The target is a four helix bundle protein from Pseudomonadota.

Target sequence: MTDATLEQFDRAMRGIYDAALRLNPPYRANLFLRMVNEHGGKEAANRLLATRNPSEGFTQLFLRGLENLCLSVEYLVLQKPWRDLFTAEQLAVARKRLIDVQCPLPADDQA

Starting minibinder sequence: QVSAWAKRILRFLQKQVKRAKKRGGGLSPRLRRNIRSAIRYLQNSISEADVAFAAELADFIAEVFKDQ

Co-folded model of the target and the binder:
Amino acid sequence: MTDATLEQFDRAMRGIYDAALRLNPPYRANLFLRMVNEHGGKEAANRLLATRNPSEGFTQLFLRGLENLCLSVEYLVLQKPWRDLFTAEQLAVARKRLIDVQCPLPADDQA
Amino acid sequence: QVSAWAKRILRFLQKQVKRAKKRGGGLSPRLRRNIRSAIRYLQNSISEADVAFAAELADFIAEVFKDQ
Repeated sequence: MTDATLEQFDRAMRGIYDAALRLNPPYRANLFLRMVNEHGGKEAANRLLATRNPSEGFTQLFLRGLENLCLSVEYLVLQKPWRDLFTAEQLAVARKRLIDVQCPLPADDQA
Repeated sequence: QVSAWAKRILRFLQKQVKRAKKRGGGLSPRLRRNIRSAIRYLQNSISEADVAFAAELADFIAEVFKDQ
């Protein structure tokens, strides 16, 4: 389970890079992609959720329009099945960042 | 006190508006909408104790919407 889920999560993380390229204007999240390539998707997400402030990627998505935060790592990790890969503390960080900018949470995270 | 990220957001917005004015065009409807969302975050993130930041934000809001 864990290995297959991690491979699927890695693909989902890489999908964020591809989706960002289709934004207007396109966002070339090269540092994000390098982090995923170097550490894998899970560890890249761990690092992004351990920072005090949101990443440059989160910021650039937000500035292009609130609706684009559905592409963020914060939004992704709150969804099934990915939420099972993270601690409650990591999910709380993701949730707080989305709430702070009034981005709706994923349906999987809503009570 | 206002967070470092909130201050950074205002600086990004100020740059976006300055660039749009240099190009001679107005703010597009999409850019105005995005700025409004960011302003909503900034207004919710400050307290009255953040007088300097609140004044700066008020000046920015007035600048962006003076031609509405």

All structures and outcomes here are computed, so every effect on binding is a prediction that no experiment has checked.

## Design 1: Gln16Phe

Problem: The starting design is the first baseline. Its Gln16, in helix 1, only grazes target Leu63. How does Gln16Phe compare?

Solution: It ranks far worse, and the binder cannot be placed reliably on the target. A bulky ring may not fit at this edge, though the faint original contact explains little.

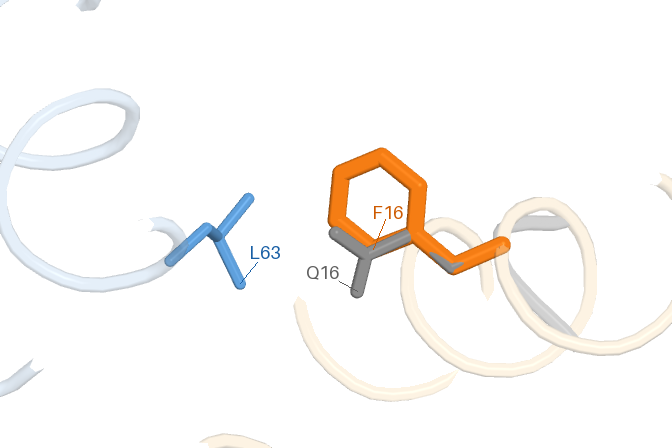
Gln16Phe is shown near target Leu63, with the old side chain gray, the new one orange and the target residue blue. In every panel, a dashed line is a polar contact in that particular model; the text follows the consensus of the predictions, so the two can differ.

## Design 2: Asn34Phe

Problem: Asn34, in binder helix 2, hydrogen bonds to the backbone of target Arg64. What does Asn34Phe do?

Solution: The design ranks far worse, with no dependable model of the complex. Phenylalanine's side chain cannot make that hydrogen bond and probably crowds the target backbone.

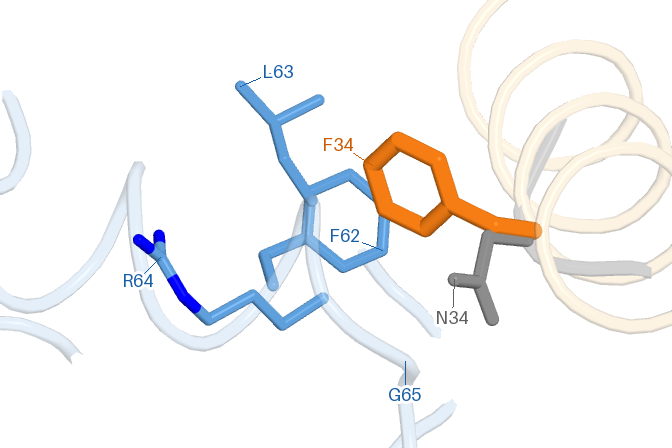
Asn34Phe appears beside target Phe62, Leu63, Arg64 and Gly65.

## Design 3: Tyr41Leu

Problem: Tyr41, in binder helix 2, rests against target Asp100 and Val101. How does Tyr41Leu fare?

Solution: It ranks far worse, and the binder's placement becomes uncertain. Leucine is hydrophobic but likely lacks the reach and flat face of the ring.

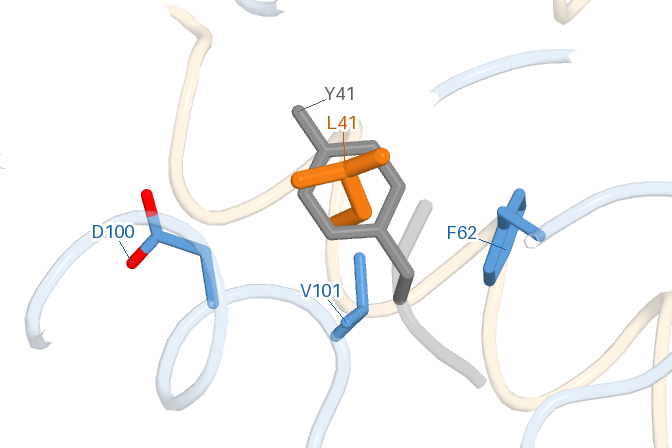
Tyr41Leu is drawn with target Phe62, Asp100 and Val101.

## Design 4: Trp5Arg

Problem: Trp5, in binder helix 1, nestles among target Asn53, Pro54, Phe58, Thr59, Phe62 and Val101, and hydrogen bonds to Thr59. What follows from Trp5Arg?

Solution: The ranking is far worse, and no convincing bound arrangement emerges. A flexible, charged side chain probably cannot fill this largely nonpolar pocket as the indole ring does.

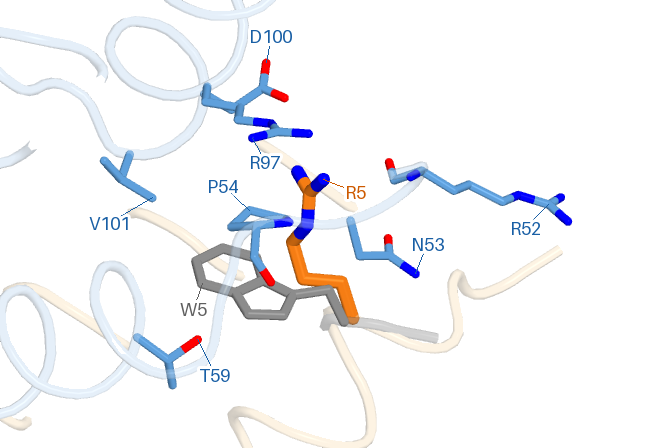
Trp5Arg is shown among target residues including Asn53, Pro54, Thr59 and Val101.

## Design 5: Arg30Glu

Problem: Arg30, in binder helix 2, lies against target Asn24 and hydrogen bonds to its backbone. What does the charge reversal Arg30Glu do?

Solution: The design ranks about the same and is not kept. Glu30 merely brushes target Arg64, and binder Phe12 loses contact with target Thr59. The link to the target's Asn24 loop appears dispensable.

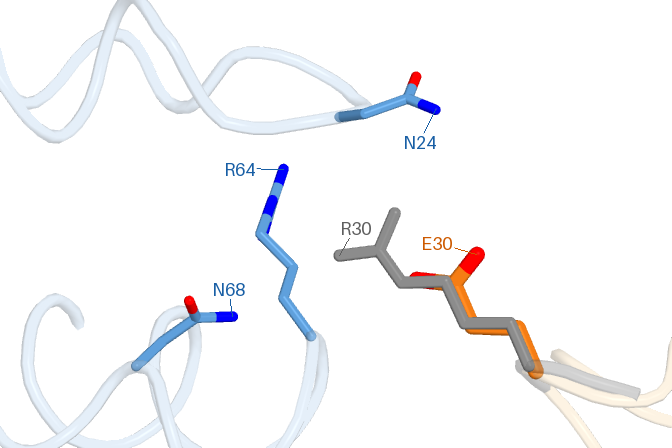
Arg30Glu appears with target Asn24, Arg64 and Asn68.

## Design 6: Ala49Ser

Problem: Ala49, in a binder loop, has no consistent target contact. How does Ala49Ser rank?

Solution: It is roughly level with the baseline, which stays. Serine's hydroxyl finds no lasting partner on the target, probably explaining the tie.

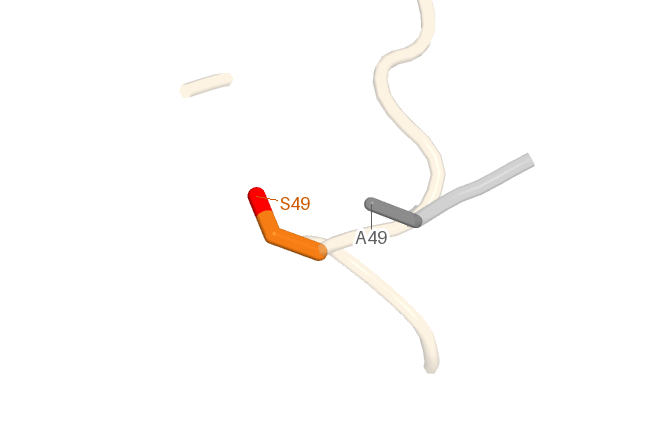
Ala49Ser is shown with no target residue close enough to draw.

## Design 7: Ala52Asp

Problem: Ala52, in binder helix 3, makes no sustained contact with the target. What happens when Ala52Asp adds a negative charge?

Solution: The ranking hardly moves, and alanine stays. Asp52 does not engage the target either, so its charge is likely too distant to matter.

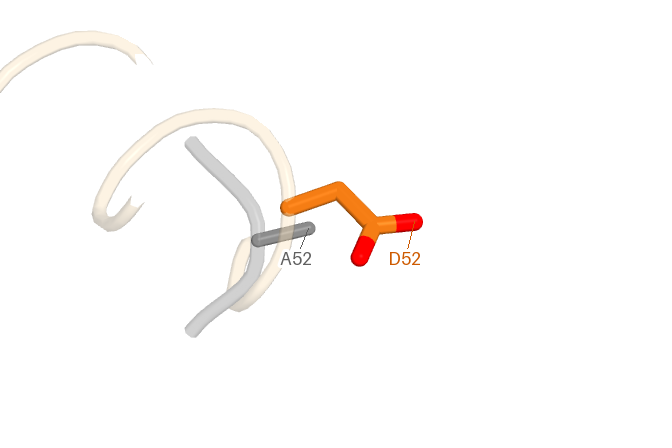
Ala52Asp appears without nearby target residues.

## Design 8: Arg8Lys

Problem: Arg8, in binder helix 1, has no regular partner on the target. How does Arg8Lys, which keeps the charge, compare?

Solution: It ranks better and becomes the baseline. Lys8 forms a salt bridge with target Glu56. That pairing may help here, though shedding arginine's bulkier tip could also contribute.

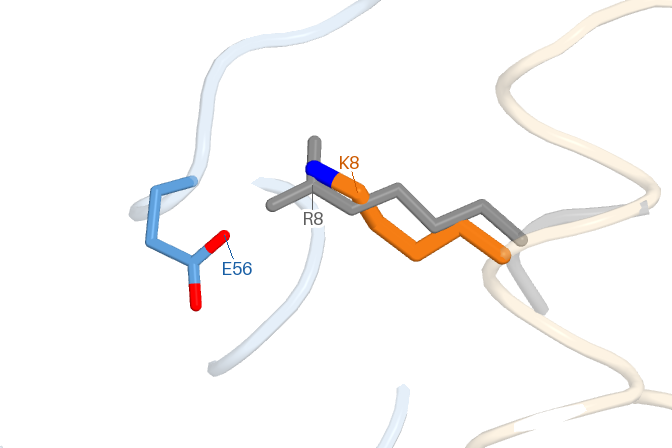
Arg8Lys is drawn beside target Glu56.

## Design 9: Leu13Lys

Problem: Leu13, in binder helix 1, makes only glancing contact with target Leu63. What is the effect of Leu13Lys?

Solution: The design ranks far worse, leaving the bound orientation unresolved. Leucine may support the binder's own helix packing, or a charge may be unwelcome beside the nonpolar target surface.

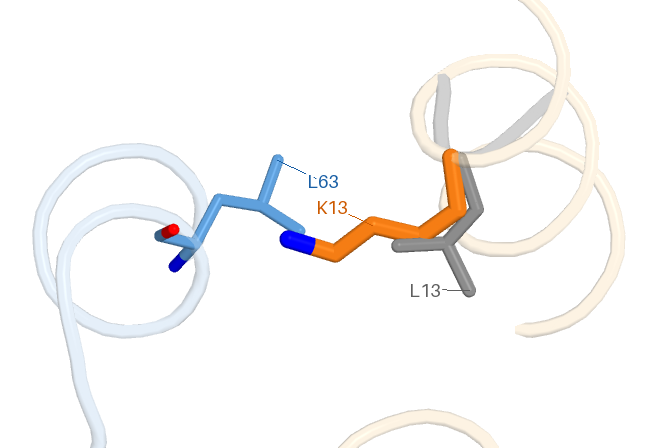
Leu13Lys is shown near target Leu63.

## Design 10: Ile9Leu

Problem: Ile9, in binder helix 1, presses against target Phe62 and Leu63 in this baseline. How does Ile9Leu fare?

Solution: It ranks far worse, with no trustworthy placement of the binder. The two side chains are isomers, so this baseline seems sensitive to where the chain branches.

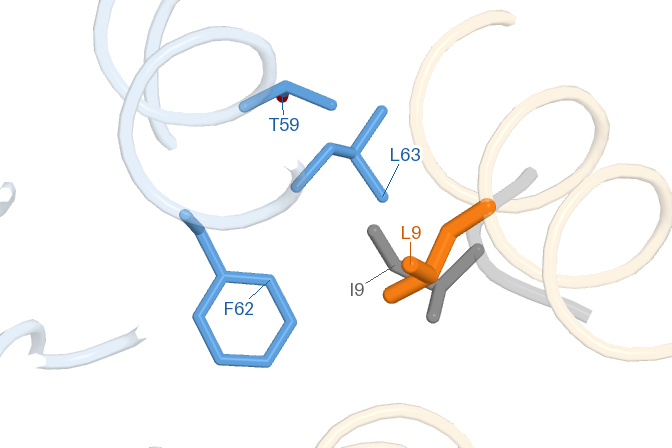
Ile9Leu appears with target Thr59, Phe62 and Leu63.

## Design 11: Tyr41Asn

Problem: Binder Tyr41 still lies against target Asp100 and Val101. What does the polar substitution Tyr41Asn do?

Solution: The ranking is far worse, and the modeled complex is unreliable. Asparagine can hydrogen bond but is probably too small to cover the surface that the ring covers.

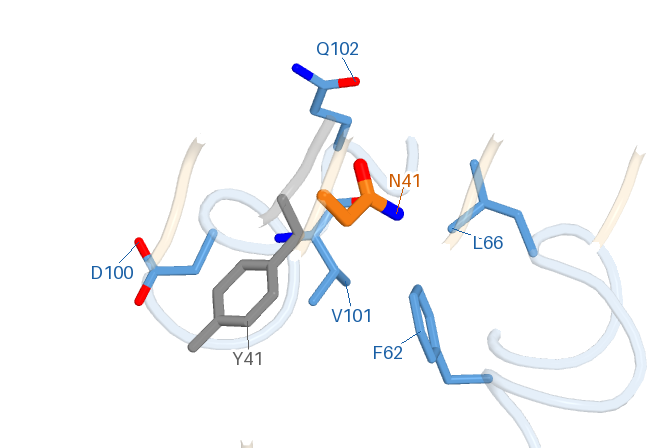
Tyr41Asn is drawn with target Phe62, Leu66, Asp100, Val101 and Gln102.

## Design 12: Phe12Tyr

Problem: Phe12, in binder helix 1, leans on target Leu63. How does adding a hydroxyl through Phe12Tyr rank?

Solution: This design ranks far better and becomes the baseline, retaining Lys8. Tyr12 hydrogen bonds to target Glu56 while contacting target Thr59 and Leu63, and binder Arg33 gains a salt bridge with target Glu67. The hydroxyl likely adds a polar anchor without sacrificing the ring's packing.

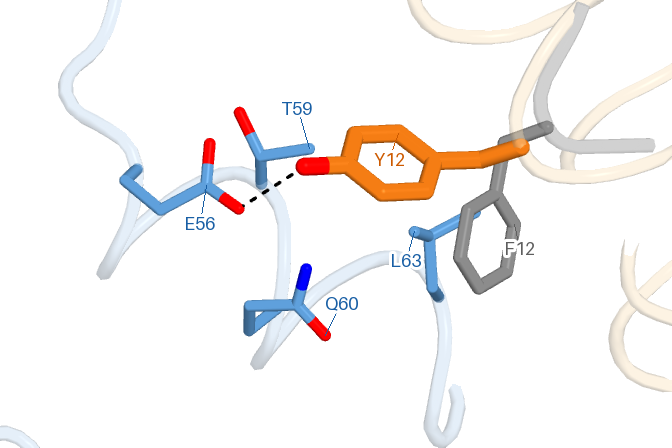
Phe12Tyr is shown with target Glu56, Thr59, Gln60 and Leu63.

## Design 13: Lys21Ala

Problem: Lys21, in binder helix 1, has no persistent target contact. What comes of Lys21Ala?

Solution: The ranking is essentially unchanged, so lysine stays. Ala21 is likewise unengaged, suggesting that this position contributes little to the interface.

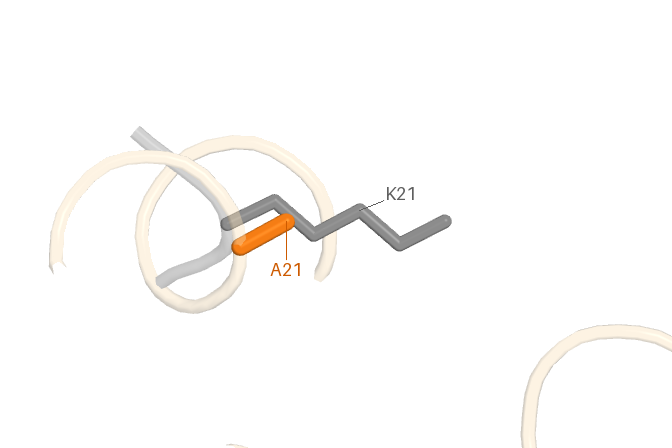
Lys21Ala appears with no target residue in range.

## Design 14: Ala49Ser

Problem: The binder's loop residue Ala49 still lacks a stable target contact. How does Ala49Ser fare alongside Lys8 and Tyr12?

Solution: Again it ranks about the same and is not carried forward. Ser49 gains no lasting contact, presumably because the loop lies outside the interface.

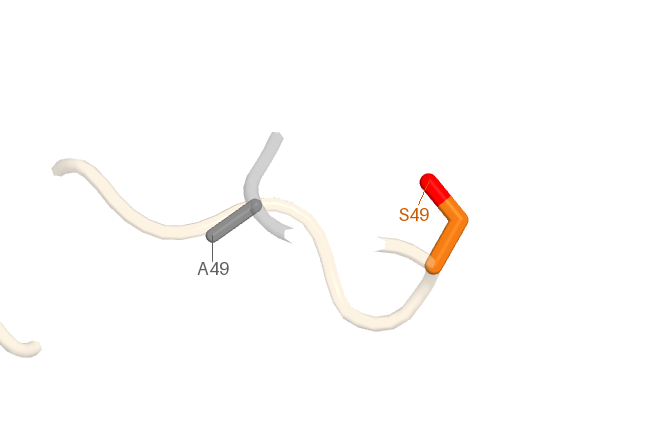
Ala49Ser is drawn without neighboring target residues.

## Design 15: Lys8Leu

Problem: Binder Lys8 forms a salt bridge with target Glu56. What does Lys8Leu do?

Solution: It roughly ties with the baseline, which keeps lysine. Leu8 only skims target Glu56, so the bridge seems unnecessary now, perhaps because binder Tyr12 also holds that carboxylate.

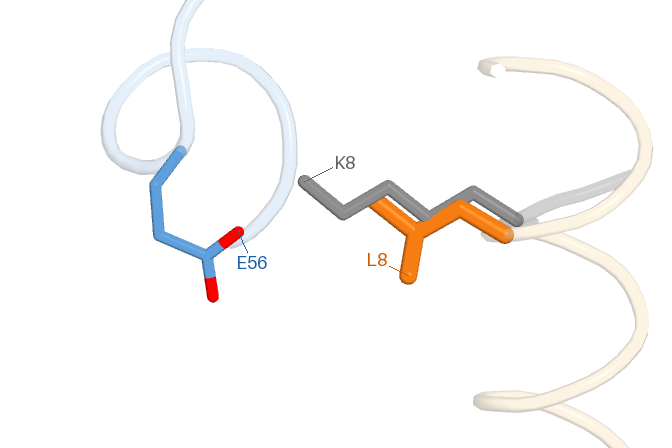
Lys8Leu is shown beside target Glu56.

## Design 16: Tyr41Arg

Problem: Binder Tyr41 continues to contact target Asp100 and Val101. How does Tyr41Arg, placing a positive charge near the aspartate, compare?

Solution: It ranks far worse. Arg41 meets target Phe62, Leu66, Val101 and Gln102 but makes no salt bridge with Asp100. Binder Ile9 and Leu13 settle against target Leu63, and binder Arg30 against target Asn24. However, the binder loses Trp5's packing against target Thr59, Arg33's bridge to target Glu67 and Arg40's hydrogen bond to target Gln102. As with leucine and asparagine, the missing ring is the likely cause, here apparently shifting the wider interface.

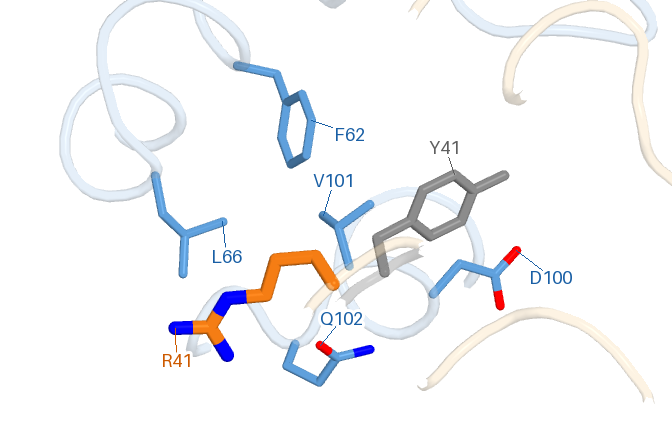
Tyr41Arg appears among target Phe62, Leu66, Asp100, Val101 and Gln102.

## Design 17: Ile9Leu

Problem: Binder Ile9 now rests on target Phe62. How does Ile9Leu rank against the present baseline?

Solution: It ranks about the same, and isoleucine stays. Leu9 contacts target Phe62 and Leu63, binder Tyr12 gains packing against target Glu56, and binder Trp5 loses its packing against target Thr59. Only Phe12Tyr separates this design from design 10, so the tyrosine probably steadies the interface enough to tolerate different branching.

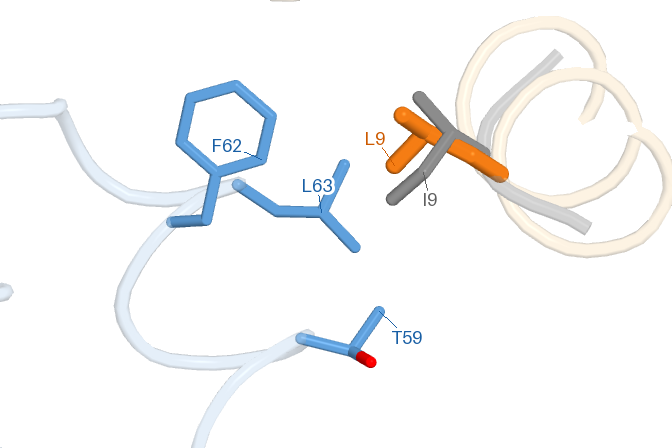
Ile9Leu is drawn near target Thr59, Phe62 and Leu63.

## Design 18: Gln1Ser

Problem: Gln1, in the loop at the binder's amino terminus, has no consistent target partner. What follows from Gln1Ser?

Solution: Little changes in the ranking, and the baseline stands. Ser1 finds no partner either, so this side chain likely matters little.

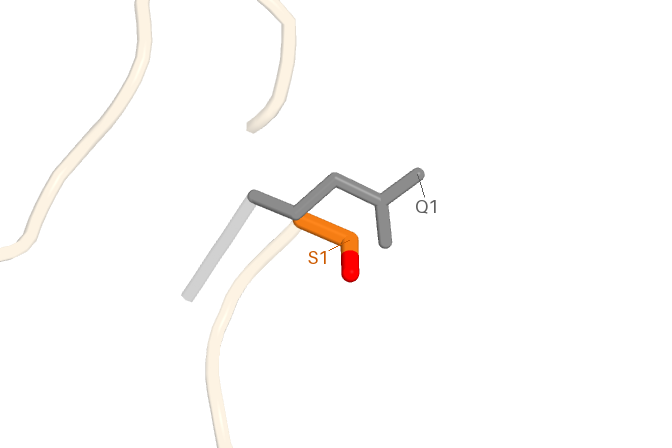
Gln1Ser is shown with no target residue nearby.

## Design 19: Ser37Trp

Problem: Ser37, in binder helix 2, lightly brushes target Phe62 and Leu66. How does Ser37Trp fare?

Solution: The design ranks about level and is not adopted. Trp37 lies against target Gly65 and Leu66, while binder Arg40 loses its hydrogen bond to target Gln102. The gain and loss may cancel.

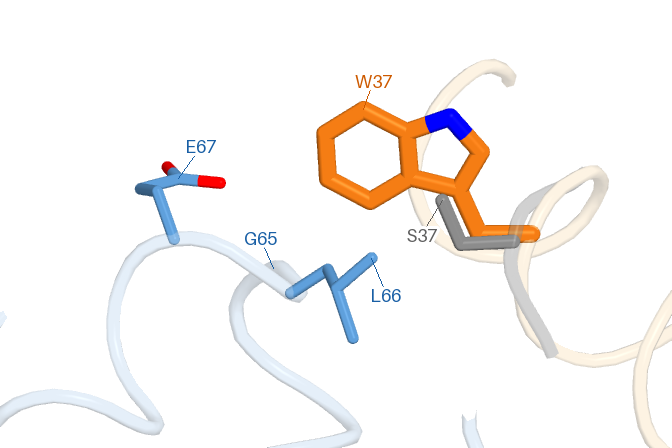
Ser37Trp appears beside target Gly65, Leu66 and Glu67.

## The final design

Design 12, carrying Arg8Lys/Phe12Tyr, is the best overall. It ranks far better than the start, and its interface is predicted with confidence.

Final sequence: QVSAWAKKILRYLQKQVKRAKKRGGGLSPRLRRNIRSAIRYLQNSISEADVAFAAELADFIAEVFKDQ

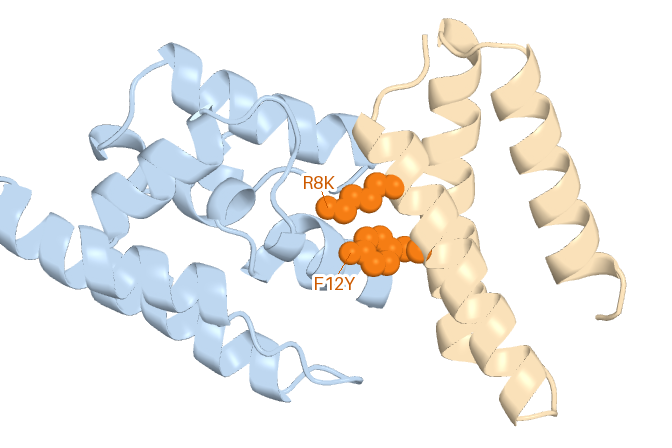
The whole final complex is shown with the target pale blue, the binder pale orange and the Arg8Lys/Phe12Tyr side chains as orange spheres.

On binder helix 1, the predictions favor tryptophan at position 5 for the pocket around target Phe58 and Phe62, and a branched hydrophobic residue at 9, most safely isoleucine. They favor tyrosine at 12, which combines packing against target Thr59 and Leu63 with a hydrogen bond to target Glu56. Lysine is preferred to arginine at 8, although leucine does about as well once Tyr12 is present.

On binder helix 2, they favor asparagine at 34, a small hydrogen-bonding partner for the backbone of target Arg64, and tyrosine at 41 against target Asp100 and Val101. Binder Arg33, Ala38 and Arg40 meet target Glu67, Phe62 and Gln102 respectively, but no substitution tests them directly. Binder positions 1, 21, 30, 37, 49 and 52 accept the substitutions tried without clear gain.

The changes to avoid in the binder, by these predictions, are trading the rings at 5 or 41 for nonaromatic side chains, placing a bulky phenylalanine at 16 or 34, and putting a charged lysine at 13.